Substitutions in a minibinder against a bacterial EndoU nuclease

The target is a bacterial EndoU nuclease domain-containing protein from Pseudomonadota.

Target sequence: MWPGQPGKTVFPRSWSADKIVHEVGDIATSPNTKWYAQTGTGGIYTSKGDPAKWVAYEVRDGVRMRVVYQPATGKVVTAFPDNAPIPTYKPIK

Starting binder sequence: SEDIRLMRRALKSGDMGVFYGFILRFLRMFKSSRTRRRILRAADRAMRGPDAAIRVFRRALAEQ

Structure prediction before any mutation:
């Protein structure tokens, strides 16, 4: 895992796994998180019936984090710092 | 054991965002703060020693 990889960043060295999991879990559960449809049109399933993926970009302690969440299963699919230009996604509520 | 295989695959590929997602889910299986801290310490070292980290995760499941 290398710093400066295009389109992805690593968490700061000062962030332990405990800190990372805390911030990711808080983003995934907070009512203030602004979710966007990564797949589908905003529901919990896509039109094909697959579990939809929702994406959030939230700043925690100066780190902009991309979190992908699957509401049908309650699972975080992936989470990492991401400073790449944000794609155009449809907002969810 | 499927969770452990998926964690190992993510580590071997260097996909740390996916790995942390699996760690978050894996921790839900354990209520003991001692066990959870052991898992998190292993996760901190997992890039340098993936096999050692996987052994910790397996031992935690076996002790349930």
């Amino acid at each position: 895992m290398w710093p400066g990889q295009p389109g992805k960043t690593v968490f700061p060295r000062s962030w332990s796994a405990d800190k990372i999991v805390h911030e990711v879990g808080d983003i995934a559960t907070s009512p203030n998180t602004k979710w966007y449809a990564q797949t589908g049109t905003g529901g919990i399933y896509t039109s094909k019936g697959d579990p939809a993926k929702w994406v959030a970009y939230e700043v925690r302690d100066g780190v902009r984090m991309r979190v992908v969440y699957q509401p049908a299963t309650g699972k975080v699919v992936t989470a990492f710092p991401d400073n790449a230009p944000i794609p155009t996604y449809k907002p969810i509520k | 054991s499927e969770d452990i295989r998926l964690m190992r695959r993510a580590l071997k590929s260097g996909d740390m965002g996916v790995f942390y997602g699996f760690i978050l889910r894996f921790l839900r299986m354990f209520k003991s703060s001692r066990t959870r801290r052991r898992i998190l310490r292993a996760a901190d070292r997992a890039m340098r020693g993936p096999d050692a980290a996987i052994r910790v995760f397996r031992r935690a499941l076996a002790e349930q």

Every structure described here, and every gain, loss or lack of change, is computed rather than measured.

What does Leu24Asn, in the binder's second helix, do to the starting design?

Result: It is predicted to be severely damaging. Leu24 rests against the target's Val21, Gly25 and Val76, whereas the asparagine candidate cannot be placed reliably on the target. A polar amide probably suits this nonpolar patch poorly.

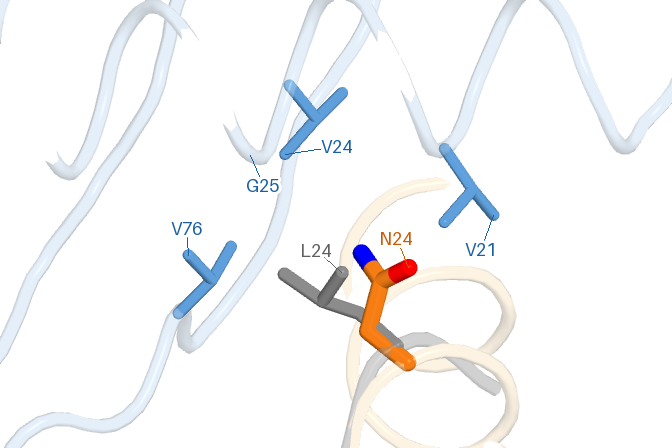
Leu24Asn overlaid on the earlier pose, with the old side chain gray, the new one orange and target Val21, Val24, Gly25 and Val76 blue. Here and below, any dashes link polar atoms that lie close in one sampled model; only those that persist from model to model count as bonds in the text.

How does Arg25Pro, one position along, fare?

Result: This candidate is also predicted to be severely damaging. Arg25 lies against target Lys75 and hydrogen-bonds to the backbone of target Val76. With proline, no dependable binding mode emerges. Proline cannot donate a hydrogen bond and is likely to distort the helix.

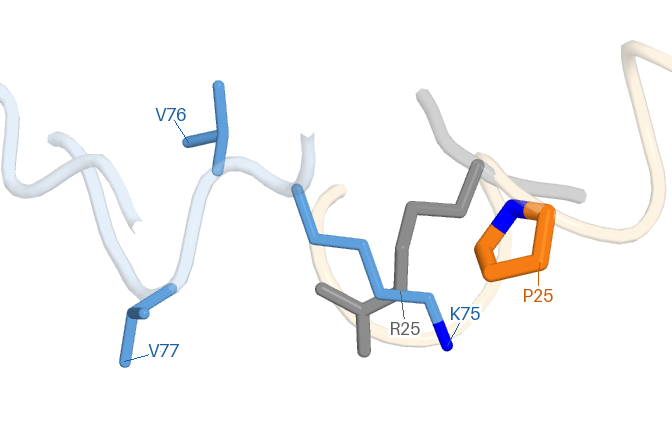
Arg25Pro overlaid on the earlier pose, beside target Lys75, Val76 and Val77.

What follows from Asp44Ser in the binder's third helix?

Result: The substitution is predicted to be highly damaging. Asp44 touches target Ala17 and hydrogen-bonds to its backbone, while serine leaves the binder's placement uncertain. Ala17 begins a target helix, where exposed backbone NH groups often welcome a carboxylate. Serine may lack the reach or the charge for this role.

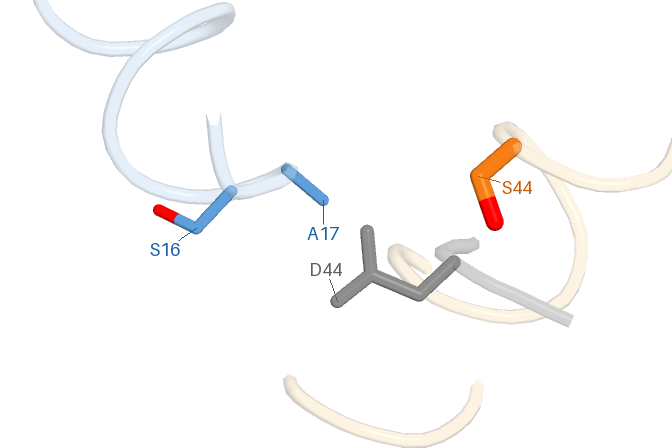
Asp44Ser with target Ser16 and Ala17.

What is the effect of Gly17Ala in the binder's second helix?

Result: The added methyl group is predicted to be strongly damaging. Gly17 forms a backbone-to-backbone hydrogen bond with target Ala79, and the alanine candidate yields no trustworthy complex. The chains may approach too closely here to admit a side chain.

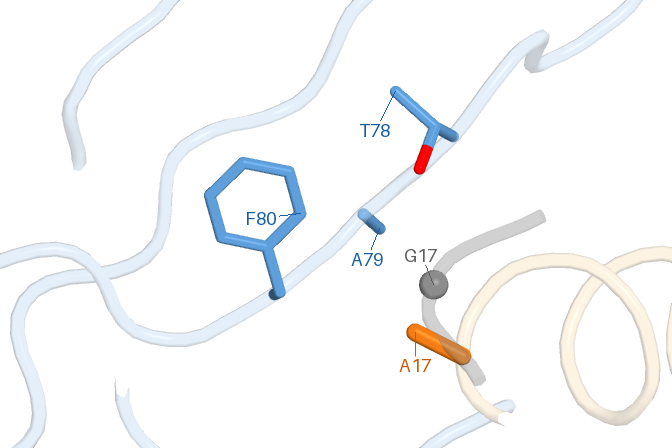
Gly17Ala overlaid on the earlier pose, near target Thr78, Ala79 and Phe80.

How does the binder respond to Leu27Tyr, farther along that helix?

Result: Tyrosine is predicted to be damaging, and the starting design remains the running best. Leu27 only grazes target Val21, and with tyrosine the bound arrangement is unclear. So light a contact explains little, though the larger ring may be hard to accommodate.

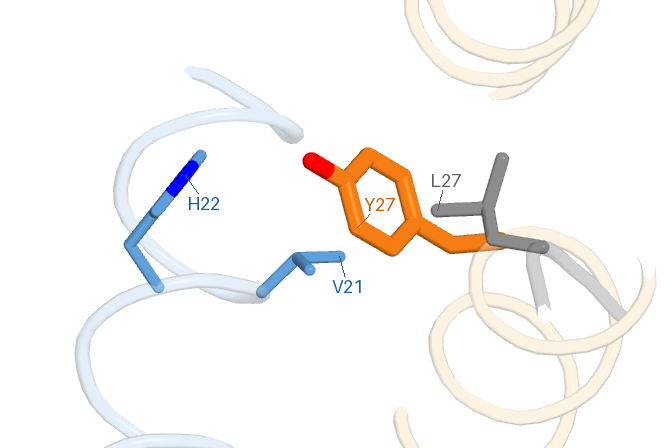
Leu27Tyr with target Val21 and His22.

What happens with Arg25Asn in the binder's second helix?

Result: It is predicted to be strongly advantageous, and this candidate becomes the running best. Asn25 keeps the contact with target Lys75 and the hydrogen bond to the backbone of target Val76, without placing a positive charge beside the lysine. Relief of that repulsion is the likely benefit. Binder Leu24 also gains a contact with target Val24.

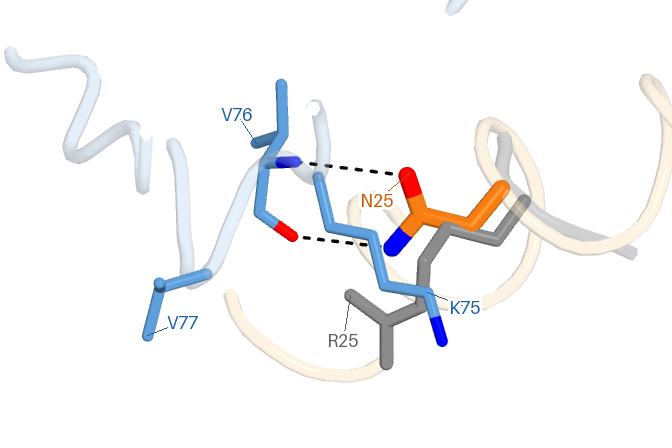
Arg25Asn with target Lys75, Val76 and Val77.

With Asn25 carried forward, what does Arg28Leu do in the same helix?

Result: Leucine is predicted to be highly damaging. Arg28 hydrogen-bonds to the backbone of target Gly74, while Leu28 makes no lasting contact with the target. This comparison alone cannot separate the cost of losing arginine from the cost of introducing leucine.

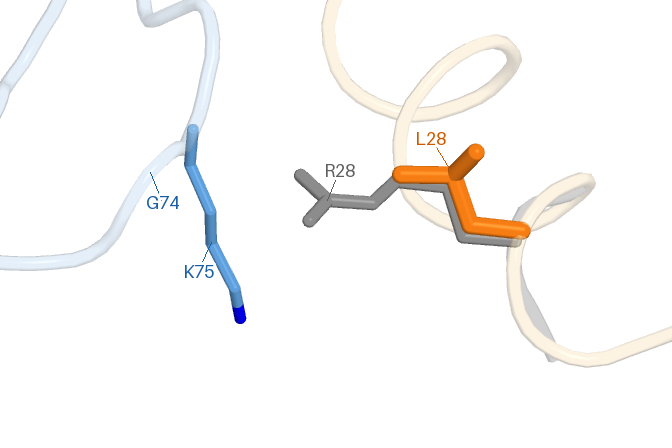
Arg28Leu with target Gly74 and Lys75.

How does Asp44Gly, in the binder's third helix, compare with the running best?

Result: The change is predicted to be severely damaging. In the running best, Asp44 touches target Ser16 and Ala17 and hydrogen-bonds to the latter's backbone. The glycine candidate has no reliable placement. As with serine, the missing carboxylate is a plausible cause, and glycine may also loosen the helix.

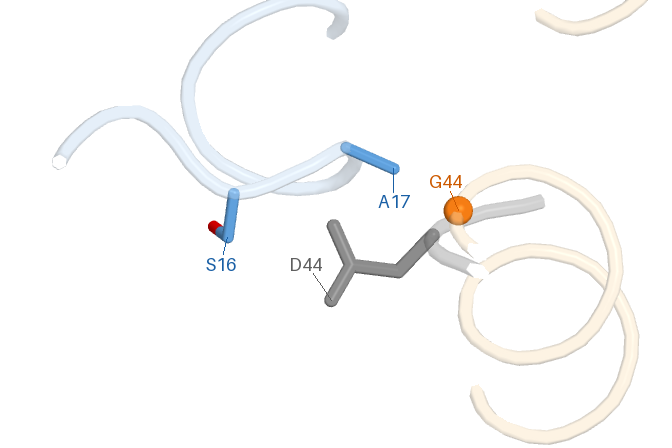
Asp44Gly with target Ser16 and Ala17.

What comes of Ile23Leu in the binder's second helix?

Result: This substitution is predicted to be advantageous and joins Asn25 in the running best. Both isomers lie against target Val21. Binder Leu27 now settles against that valine too, while binder Asp44 loses its contact with target Ser16. Moving the side-chain branch away from the backbone may improve the fit, and leucine generally favors helices more than isoleucine does.

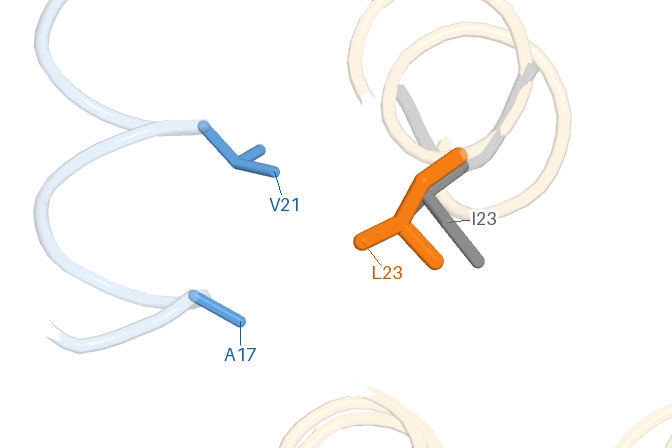
Ile23Leu with target Ala17 and Val21.

What does Met47Arg do in the binder's third helix?

Result: Arginine is predicted to be tolerated, with little change, and is not carried forward. Met47 leans on target Trp2, whereas Arg47 finds no consistent partner. The tryptophan contact therefore appears to contribute little.

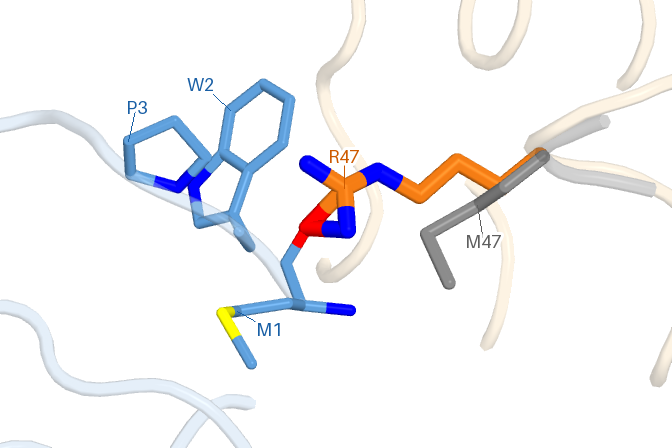
Met47Arg with target Met1, Trp2 and Pro3.

How does Leu24Val fare in the binder's second helix?

Result: Valine is predicted to be advantageous and enters the running best alongside Leu23 and Asn25. Leucine touches the target's Val21, Val24, Gly25 and Val76. Valine retains the contacts with target Val21 and Val24, and binder Leu40 now reaches target Val21. A smaller side chain that stays nonpolar, unlike asparagine, may let the helices seat better.

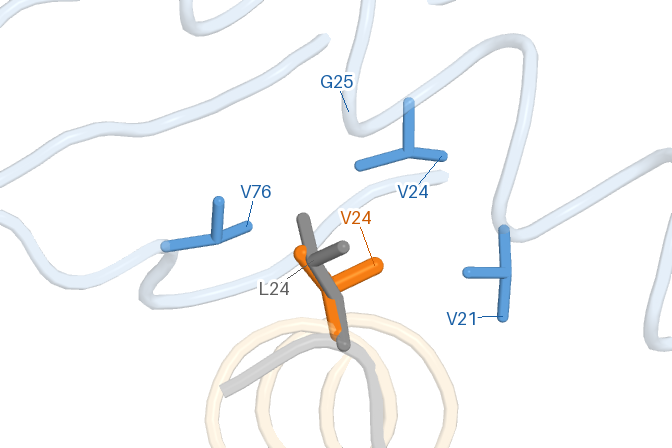
Binder Leu24Val with target Val21, Val24, Gly25 and Val76.

What is the effect of Arg28Ala on this running best?

Result: It is predicted to be tolerated, leaving the design about level, so arginine stays. The hydrogen bond to the backbone of target Gly74 disappears, and alanine forms no persistent contact in its place. That bond seems dispensable in this background, which suggests that the earlier leucine result involves more than its loss.

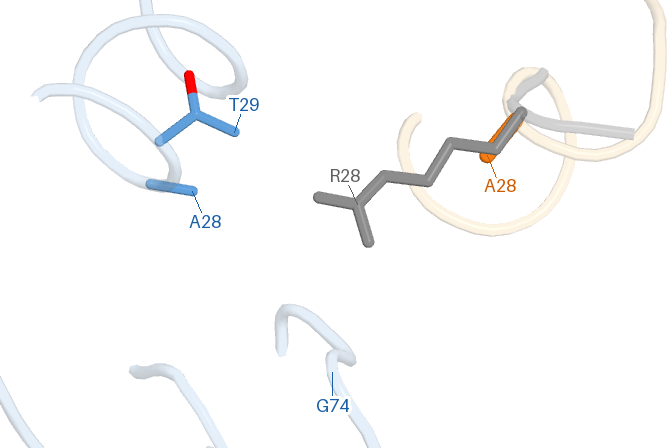
Binder Arg28Ala with target Ala28, Thr29 and Gly74.

What about Leu27Met at the neighboring binder position?

Result: Methionine is predicted to be tolerated, with no clear gain, and the running best keeps leucine. Either residue rests on target Val21, and in the candidate binder Asn25 adds a contact with target Val76. A flexible nonpolar chain apparently fits where the bulkier tyrosine does not.

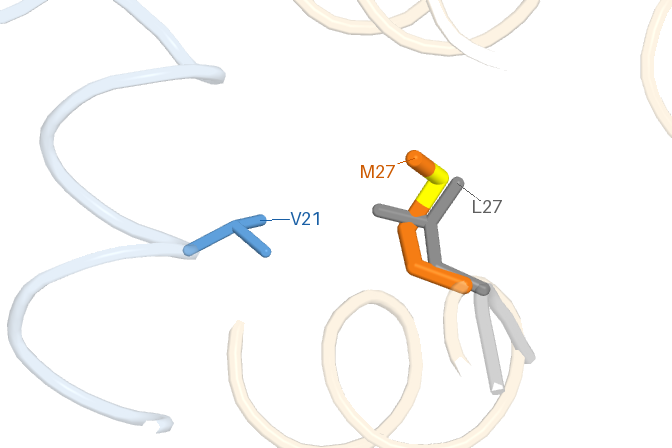
Leu27Met with target Val21.

What happens with Leu40Ser in the binder's third helix?

Result: This candidate is predicted to be strongly damaging. Leu40 lies across the target's Ala17, Asp18 and Val21, and serine trades that packing for a hydrogen bond to Asp18. The new bond, which competes with water, probably cannot repay the lost nonpolar contact.

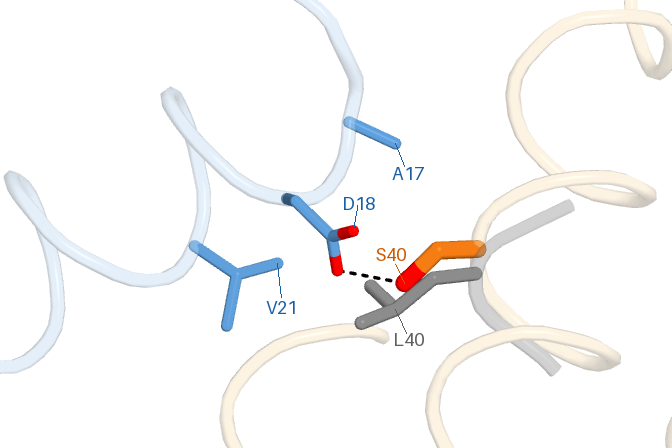
Leu40Ser with target Ala17, Asp18 and Val21.

How does Arg28Leu fare now that the binder carries Leu23 and Val24?

Result: In this background it is predicted to be damaging. Leucine again gives up the hydrogen bond to target Gly74 and finds no stable contact. Alanine loses the same bond without penalty, so leucine's bulk or exposed nonpolar surface may be responsible, but the contacts do not explain the difference.

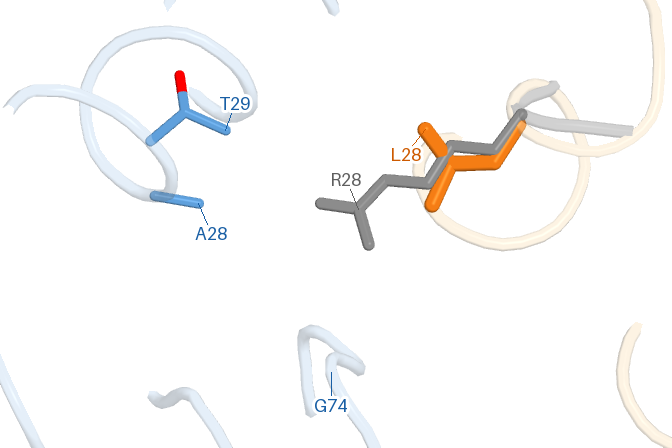
Binder Arg28Leu with target Ala28, Thr29 and Gly74.

What follows from Leu40Glu in the binder's third helix?

Result: Glutamate is predicted to be severely damaging. It still touches target Asp18, but loses leucine's contacts with target Ala17 and Val21 and brings a negative charge close to that aspartate. Lost nonpolar packing is the likely cost it shares with serine, here compounded by repulsion.

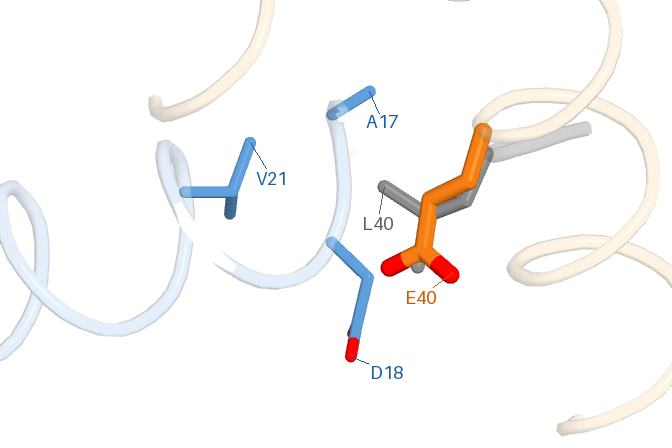
Leu40Glu with target Ala17, Asp18 and Val21.

The best design overall carries Ile23Leu/Leu24Val/Arg25Asn. Together these substitutions are predicted to be strongly advantageous relative to the start, and the interface is modelled with confidence.

Final binder sequence: SEDIRLMRRALKSGDMGVFYGFLVNFLRMFKSSRTRRRILRAADRAMRGPDAAIRVFRRALAEQ

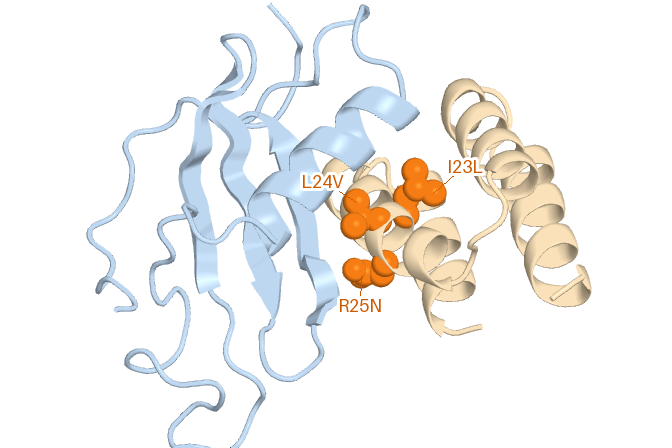
The whole final complex, with the target pale blue, the binder pale orange and the side chains that differ from the start as orange spheres.

The predictions favor a binder that gathers aliphatic side chains around target Val21. On the binder, that means leucine at 23, a compact valine at 24, leucine or methionine at 27, and leucine at 40. They also favor glycine at binder position 17, whose backbone bonds to target Thr78 and Ala79, a neutral asparagine at 25 that bonds to the backbone of target Val76, and aspartate at 44 that bonds to the backbone of target Ala17.

Other contacts in the final model are untested by substitution. Binder Tyr20 lies against target Phe11 and Ile20, and the backbone of binder Val18 hydrogen-bonds to target Thr78. Binder Asp3 and Asp15 form salt bridges with target Lys75 and Lys8, respectively.

There is some latitude at binder position 47, which accepts methionine or arginine, and at 28, which accepts arginine or alanine but fares worse with leucine. Elsewhere on the binder, the predictions argue against adding a side chain at 17, placing polar residues at 24 or 40, putting proline or a positive charge at 25, introducing tyrosine at 27, and removing the carboxylate at 44.